# Designing a minibinder for ribosome-associated translation inhibitor RaiA

Our target is bacterial RaiA, with this sequence: MRIDLTGTNIEINGELRALVAKRFAKIKRRVPEDVHCEVILAEEHNPKIAEGQKAEANLHIKGGTINAKAHERDMAAAVGRIADEVVRQLNRRGDRARARSRAGADTIRHGHPGSAV

Our starting minibinder is: ELEKYGIPIKEKNGKYYLKLDGKEYEYSSLEEALSNYVYYLEKKVEVLDKIFKILKKKGKKYYPEWMRLMEYIDLLGDQIQISEELIAKLKQ

The predicted pose of the binder on its target:
Amino acid sequence: MRIDLTGTNIEINGELRALVAKRFAKIKRRVPEDVHCEVILAEEHNPKIAEGQKAEANLHIKGGTINAKAHERDMAAAVGRIADEVVRQLNRRGDRARARSRAGADTIRHGHPGSAV
Amino acid sequence: ELEKYGIPIKEKNGKYYLKLDGKEYEYSSLEEALSNYVYYLEKKVEVLDKIFKILKKKGKKYYPEWMRLMEYIDLLGDQIQISEELIAKLKQ
């Protein structure tokens, strides 16, 4: 999985790159190596917004794009939340694919990186 | 508390004891104990992730094995994330 990390009103430094890589490692393990992921980190400069740290992910997989967004007071929390949401959506897609395969063919069983059952 | 997260750190007499692989390590602060726990887990994940990649390359006949390994690595990653969040709260 290739991650394109960009910032809006925030500088992408080595600490943020390491944070994204660490939190997204579970996504990387669930997808093919040629999958493209865009991560956009943003800081809201409006002083009336308490949760001004925004993170967004777009994971481009076979069958579509998974999008996740989060707003937090802390960027590490925002990045963690979008990573959890991407995994949750990947698990749901895997469960639907297995359900269709079971209906059509019962001779071979393959689990996907998975939702908790 | 730390016990609700399954973090193997106990406080006794103002000291903090991290239990790993049947051994205990003593630290003077909770932040230090958590930081060493994170370091231990990160090294463990690094090794296990290399094994996972090897199993995945062997193909789908090993799918149950590398699925279980992936799930275990993910649990370790969750522990790292929880521990780092606790460290951040201690610094506030």
């Amino acid at each position: 999985m290739r991650i394109d990390l960009t910032g809006t009103n925030i500088e992408i430094n080595g600490e943020l790159r390491a944070l994204v890589a660490k939190r997204f490692a579970k996504i990387k393990r669930r997808v093919p190596e040629d999958v493209h992921c865009e991560v956009i980190l943003a800081e809201e400069h409006n002083p009336k917004i308490a949760e001004g740290q925004k993170a967004e992910a777009n994971l481009h997989i076979k069958g579509g794009t998974i999008n996740a967004k989060a707003h937090e007071r802390d960027m590490a929390a925002a990045v963690g939340r979008i990573a959890d949401e991407v995994v949750r959506q990947l698990n749901r897609r895997g469960d639907r694919a297995r359900a269709r395969s079971r209906a059509g063919a019962d001779t071979i069983r393959h689990g996907h990186p998975g939702s908790a059952v | 508390e730390l016990e609700k997260y399954g973090i193997p750190i106990k406080e006794k007499n103002g000291k903090y004891y991290l239990k790993l692989d049947g051994k205990e390590y003593e630290y003077s602060s909770l932040e230090e104990a958590l930081s060493n726990y994170v370091y231990y887990l990160e090294k463990k994940v690094e090794v296990l992730d290399k094994i996972f990649k090897i199993l995945k390359k062997k193909g789908k006949k090993y799918y149950p094995e590398w699925m279980r390994l992936m799930e275990y690595i993910d649990l370790l990653g969750d522990q790292i994330q929880i521990s780092e969040e606790l460290i951040a709260k201690l610094k506030q």

Every structure and outcome here is a computed prediction, and none has been tested in the lab.

## I73L/G77D

We begin with I73L/G77D, which is expected to strengthen the complex. Both swaps sit in the binder's second helix. L73 rests against target R29, as the isoleucine did. Glycine 77 had no lasting contact, but the aspartate forms a salt bridge with that same arginine. The pose shifts, and binder D74 now also leans on target K26. The added charge pair is a plausible explanation, though we cannot separate the swaps. This becomes our working design.

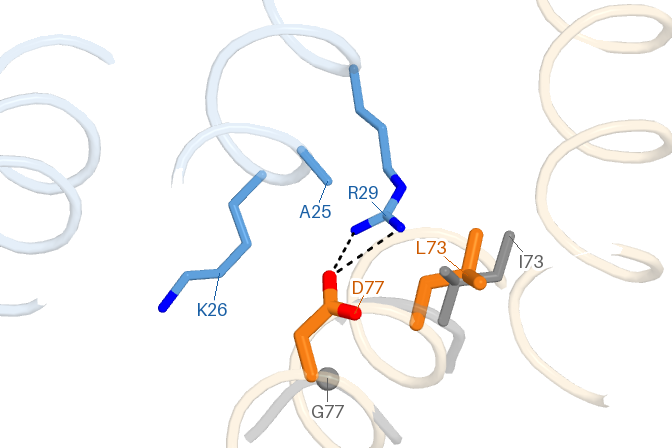
I73L/G77D beside target A25, K26 and R29, with old side chains in gray, new ones in orange and target residues in blue. In every panel, a dashed line is a polar contact in that particular model; the text counts only contacts that most of the models share.

## L73A/D77E/E84R

This variant's predicted affinity is far lower, and the model cannot place it reliably on RaiA. Alanine shortens a side chain touching target R29, and glutamate lengthens one paired with it. Binder E84, also in helix 2, had salt bridges with target K22 and R23, so arginine there would set positive against positive. Any of these could hurt, and we keep the working design.

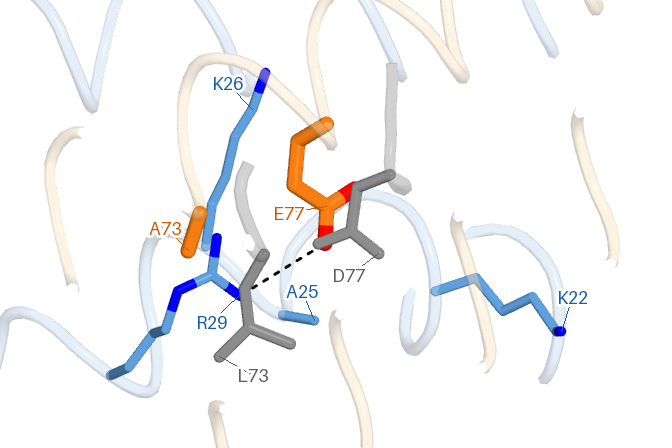
D77E and L73A, with target K22, A25, K26 and R29.

## F52D/D78K/E84K

The sequence containing F52D/D78K/E84K is modelled to bind much more loosely, with no trustworthy pose. F52, in helix 1, lay against target R29, and aspartate removes its ring. The lysines replace acids that paired with target K26, K22 and R23. D78K would relieve a close approach to negatively charged target D84, but adding positive charge opposite so basic a surface probably costs more.

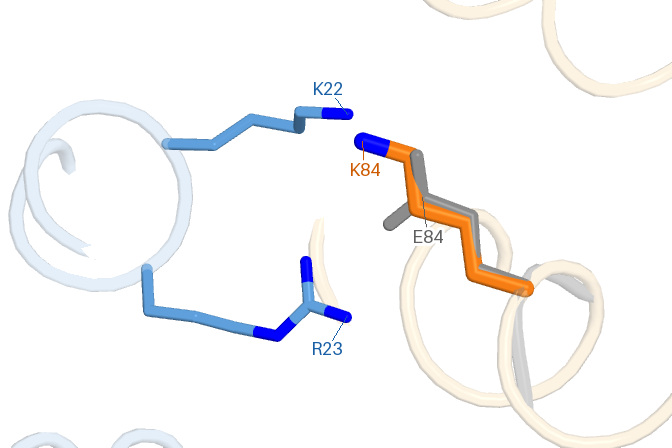
E84K near target K22 and R23, with the variant laid onto the earlier design's pose.

## D74S/D77N/E84G

Note that D74S/D77N/E84G is expected to weaken the complex greatly. Binder D74 paired with target R29 and R30, D77 with R29, and E84 with K22 and R23. All become neutral, and no dependable arrangement emerges. The lost charge may be responsible, but we cannot tell which acid matters.

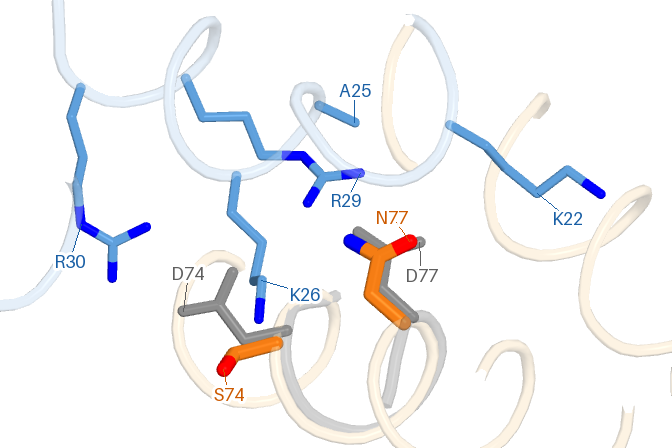
D74S and D77N, superimposed on the earlier pose, with target K22, A25, K26, R29 and R30.

## Y40F/P64Y

Here the computed affinity is about the same as the working design's. Position 40 in helix 1 loses a hydroxyl, and position 64 in helix 2 trades proline for an aromatic side chain. Neither holds a contact with RaiA before or after, which fits the outcome. We carry neither forward.

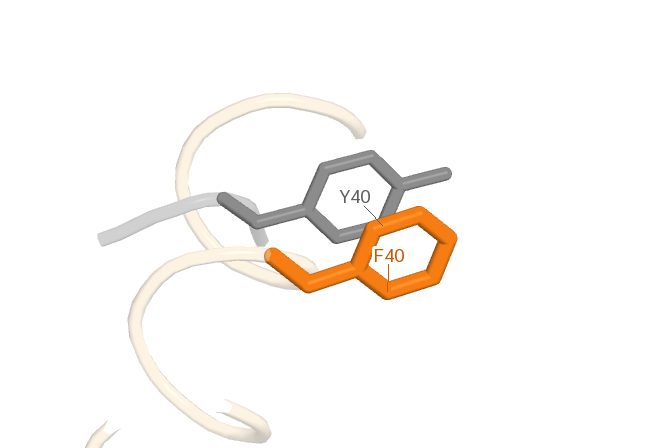
Y40F, with no target residue close enough to draw.

## F52W/D77F

With F52W/D77F, the binder is predicted to hold RaiA far more loosely, and its placement becomes uncertain. Both original residues met target R29. Aromatic rings can stack against arginine, but tryptophan needs more room than F52, and phenylalanine cannot make D77's salt bridge. Crowding, lost charge or both may be at work, so the working design stays.

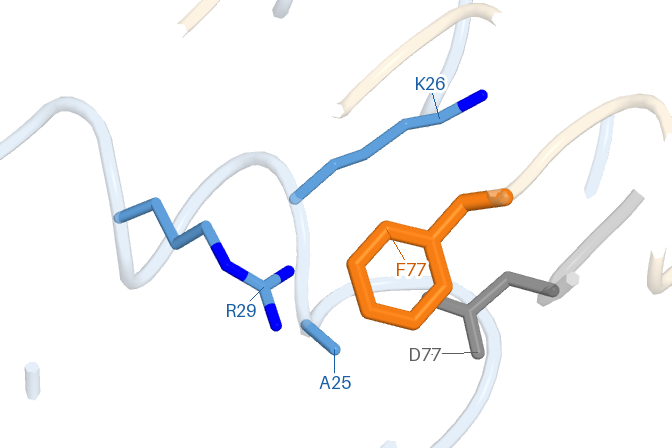
D77F beside target A25, K26 and R29.

## E42Y/M70P/E85N

We expect a much weaker complex from E42Y/M70P/E85N, for which no reliable pose appears. Tyrosine removes the charge that paired E42, in helix 1, with target K22. M70 nestled against target R29 and R30, and a proline there could also kink helix 2. E85 only grazed target A77, so I would suspect the other swaps first.

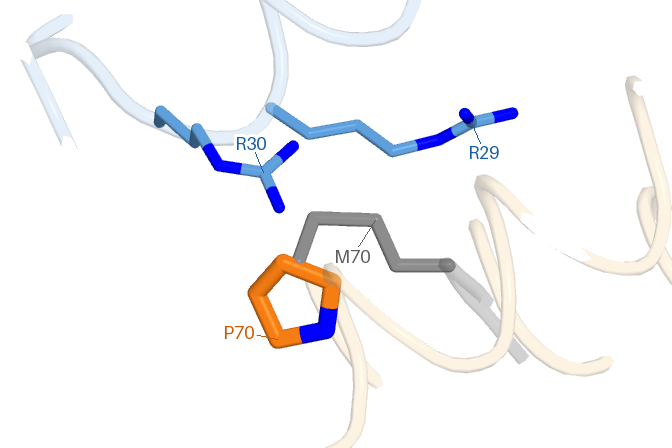
M70P with target R29 and R30.

## Y39N/E42D/Y62A

This variant's predicted affinity is higher than the working design's. D42 keeps the salt bridge to target K22 with a shorter side chain. Positions 39 and 62, in helices 1 and 2, lose their tyrosines and have no persistent contact with RaiA either way. Elsewhere, binder D77 now lies against target K26, and binder Q81 hydrogen bonds to target D84. The helices may be seating better, though no single swap can take the credit. We adopt all three.

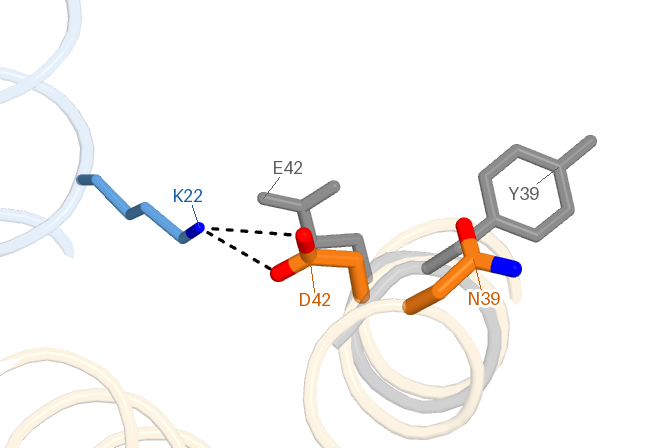
E42D and Y39N, with target K22.

## F52H/E85K

The sequence containing F52H/E85K is computed to bind more loosely. Histidine still touches target R29, with a smaller, more polar ring. In the current working design, binder E85 has a salt bridge to target R81, and lysine gives up that contact. The pose shifts, and binder Q81 loses its hydrogen bond to target D84. The charge reversal is a reasonable suspect, although histidine may contribute. We leave both behind.

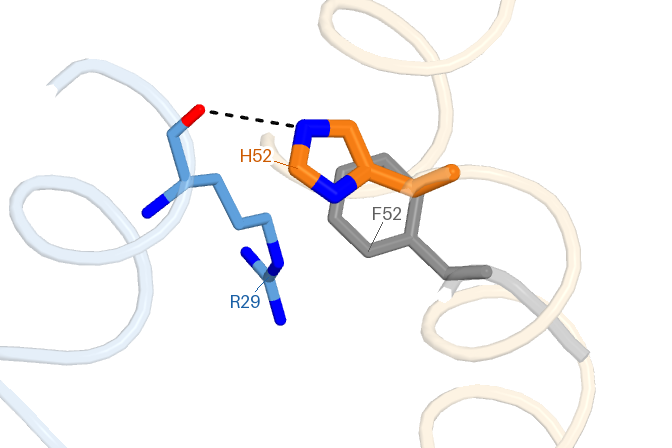
F52H against target R29.

## V47E/P64Y/D74G

Now take V47E/P64Y/D74G, which is expected to strengthen the complex. Position 47, in helix 1, and position 64 make no regular contact with RaiA before or after. Glycine at 74 surrenders salt bridges to target R29 and R30, along with a contact to K26. Meanwhile, binder Q81 gains a hydrogen bond to target K26 and settles against G80.

Why should losing salt bridges accompany a gain? Perhaps the smaller residue lets helix 2 sit closer, or E47 adds long-range attraction to a basic surface. P64Y made little difference alongside Y40F, but the contacts do not settle the question. This is our new working design.

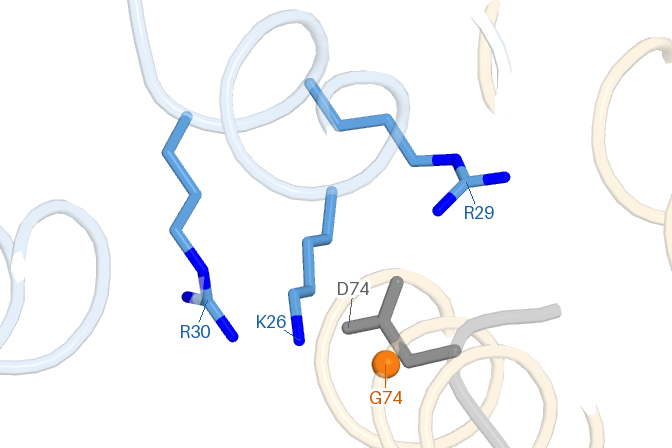
D74G with target K26, R29 and R30.

## D49E/E84L

The modelled affinity of this variant is far lower, and we get no credible pose. D49, in helix 1, paired with target R29, and glutamate keeps the charge but extends its reach. Leucine at 84 cannot replace the salt bridges to target K22 and R23. That seems the harsher change, though the longer acid might also fit poorly.

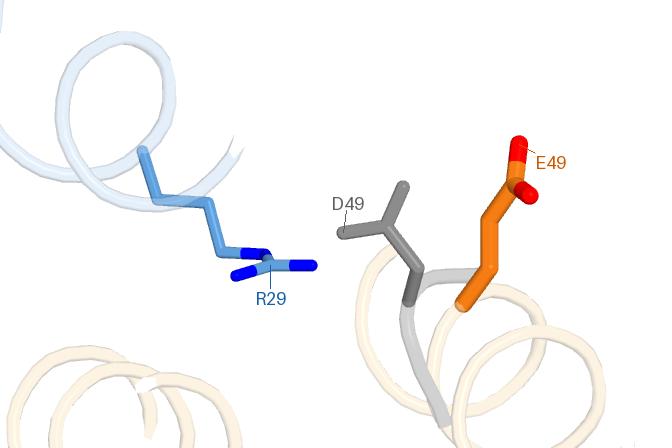
D49E near target R29, overlaid on the earlier design's pose.

## F52R/Q81M

A binder carrying F52R/Q81M is predicted to bind much more loosely, with its position on RaiA unresolved. Arginine at 52 would put a positive charge beside target R29. Binder Q81 touched target R23 and G80 and hydrogen bonded to K26 and D84. Methionine might fill similar space, but it lacks the amide that both donates and accepts those bonds. We keep neither swap.

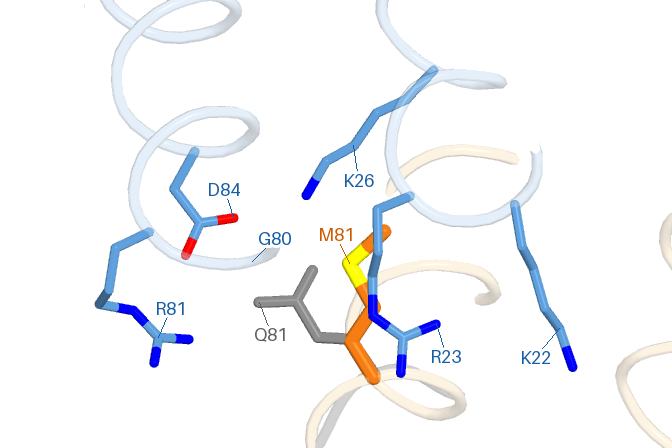
Q81M, placed on the earlier pose, with target K22, R23, K26, G80, R81 and D84.

## G74Y/E85D

G74Y/E85D is expected to weaken the complex sharply, and the model finds no convincing way to dock it. G74 had no sustained contact, yet a tyrosine there may crowd the nearby target surface. Aspartate at 85 keeps the charge but might fall short of target R81, the glutamate's partner. Our working design is unchanged.

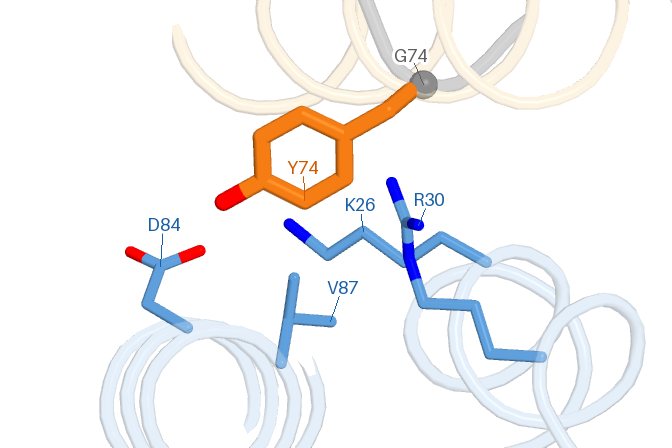
G74Y, superimposed on the earlier pose, with target K26, R30, D84 and V87.

## F52V/L73Q/E84Q

For this variant, computed affinity is far lower, with no reliable complex to inspect. F52 and L73 both offered nonpolar surface to target R29. Valine shrinks one, and glutamine makes the other polar. Glutamine at 84 keeps roughly the glutamate's shape but loses the charge that paired with target K22 and R23. Both ends of the interface could suffer.

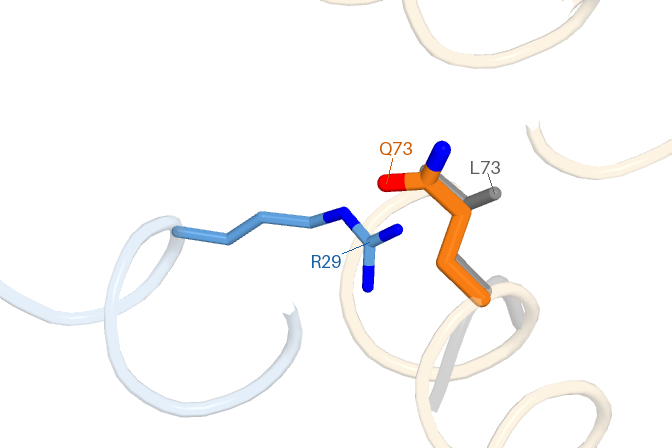
L73Q near target R29, with the variant laid onto the earlier pose.

## F52Y/E84Q

The sequence containing F52Y/E84Q is also modelled to bind far more loosely, and its pose is doubtful. These look like gentle swaps: a hydroxyl on the ring beside target R29, and an amide for the acid facing K22 and R23. Every variant replacing binder E84 has fared badly, which suggests its charge matters, but other swaps have always come with it.

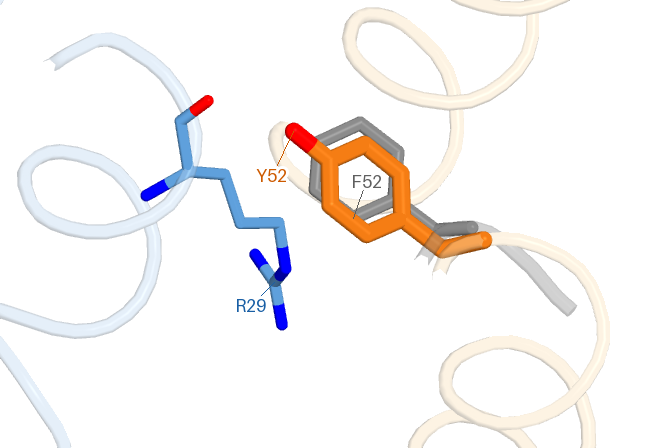
F52Y near target R29, overlaid on the earlier pose.

## Y5L/D42H/F52Y

Here we expect a far weaker complex, and the model cannot settle on a placement. Binder Y5 lies in a loop with no stable contact to RaiA. Histidine removes the acid paired with target K22, and tyrosine again replaces the phenylalanine beside R29. F52Y has now appeared in separate large losses, which raises suspicion without isolating it.

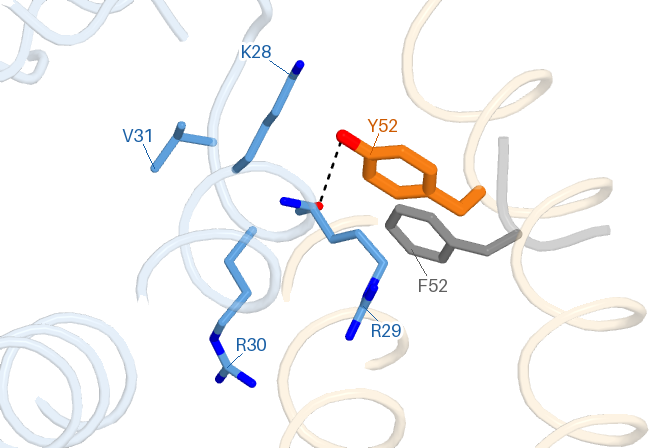
F52Y with target K28, R29, R30 and V31.

## D42A/F52D/L73Y

This variant's predicted affinity is far below the working design's, again without a dependable pose. Alanine gives up the salt bridge to target K22. Around target R29, aspartate replaces F52's ring and a bulkier tyrosine replaces L73. An extra acid beside an arginine sounds attractive, but it may not make up for lost nonpolar contact. We keep the working design.

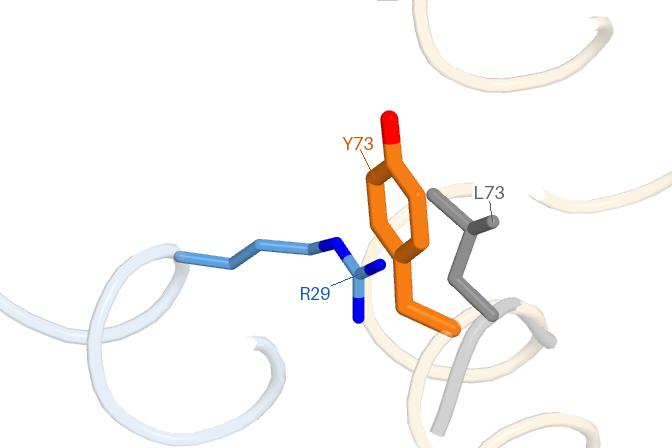
L73Y near target R29, placed on the earlier design's pose.

## What RaiA wants from a binder

Our best design carries Y39N/E42D/V47E/Y62A/P64Y/I73L/D74G/G77D. It has a confidently modelled interface and is predicted to bind far better than the start.

Its sequence is: ELEKYGIPIKEKNGKYYLKLDGKEYEYSSLEEALSNYVNYLDKKVEELDKIFKILKKKGKKAYYEWMRLMEYLGLLDDQIQISEELIAKLKQ

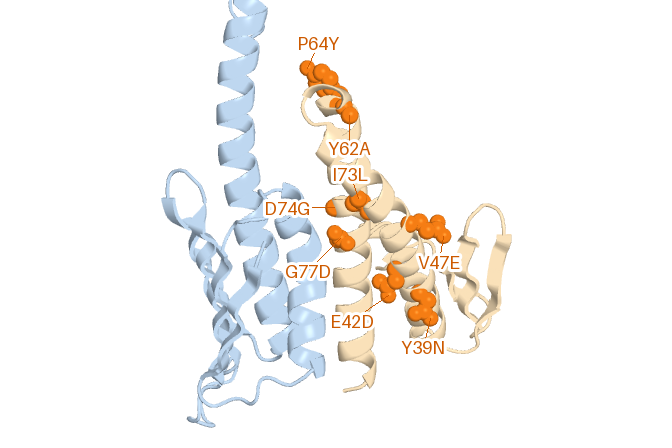
The whole final complex, with RaiA in pale blue, the binder in pale orange and side chains that differ from the start as orange spheres.

The predictions favor an acidic binder face with a nonpolar cradle for target R29. Binder F52, M70 and L73 lie against that arginine, with M70 also touching R30. Binder D49 and D77 pair with R29's charge, while K56 hydrogen bonds to the backbone of target R29 and V31.

Further along, the favored design uses acids to meet the other basic side chains. Binder D42 pairs with target K22, D78 with K26, E84 with K22 and R23, and E85 with R81. Between them, binder Q81 supplies an amide that links target K26 and D84.

Because the swaps came in groups, the advice for any one position is an inference. The predictions favor keeping phenylalanine at 52, leucine at 73, aspartate at 77 and glutamate at 84, with an acid at 42. They disfavor reversing those charges, putting proline at 70 or adding bulk at 74. Glycine serves at 74 in the best design, so even this basic surface does not seem to need every available salt bridge.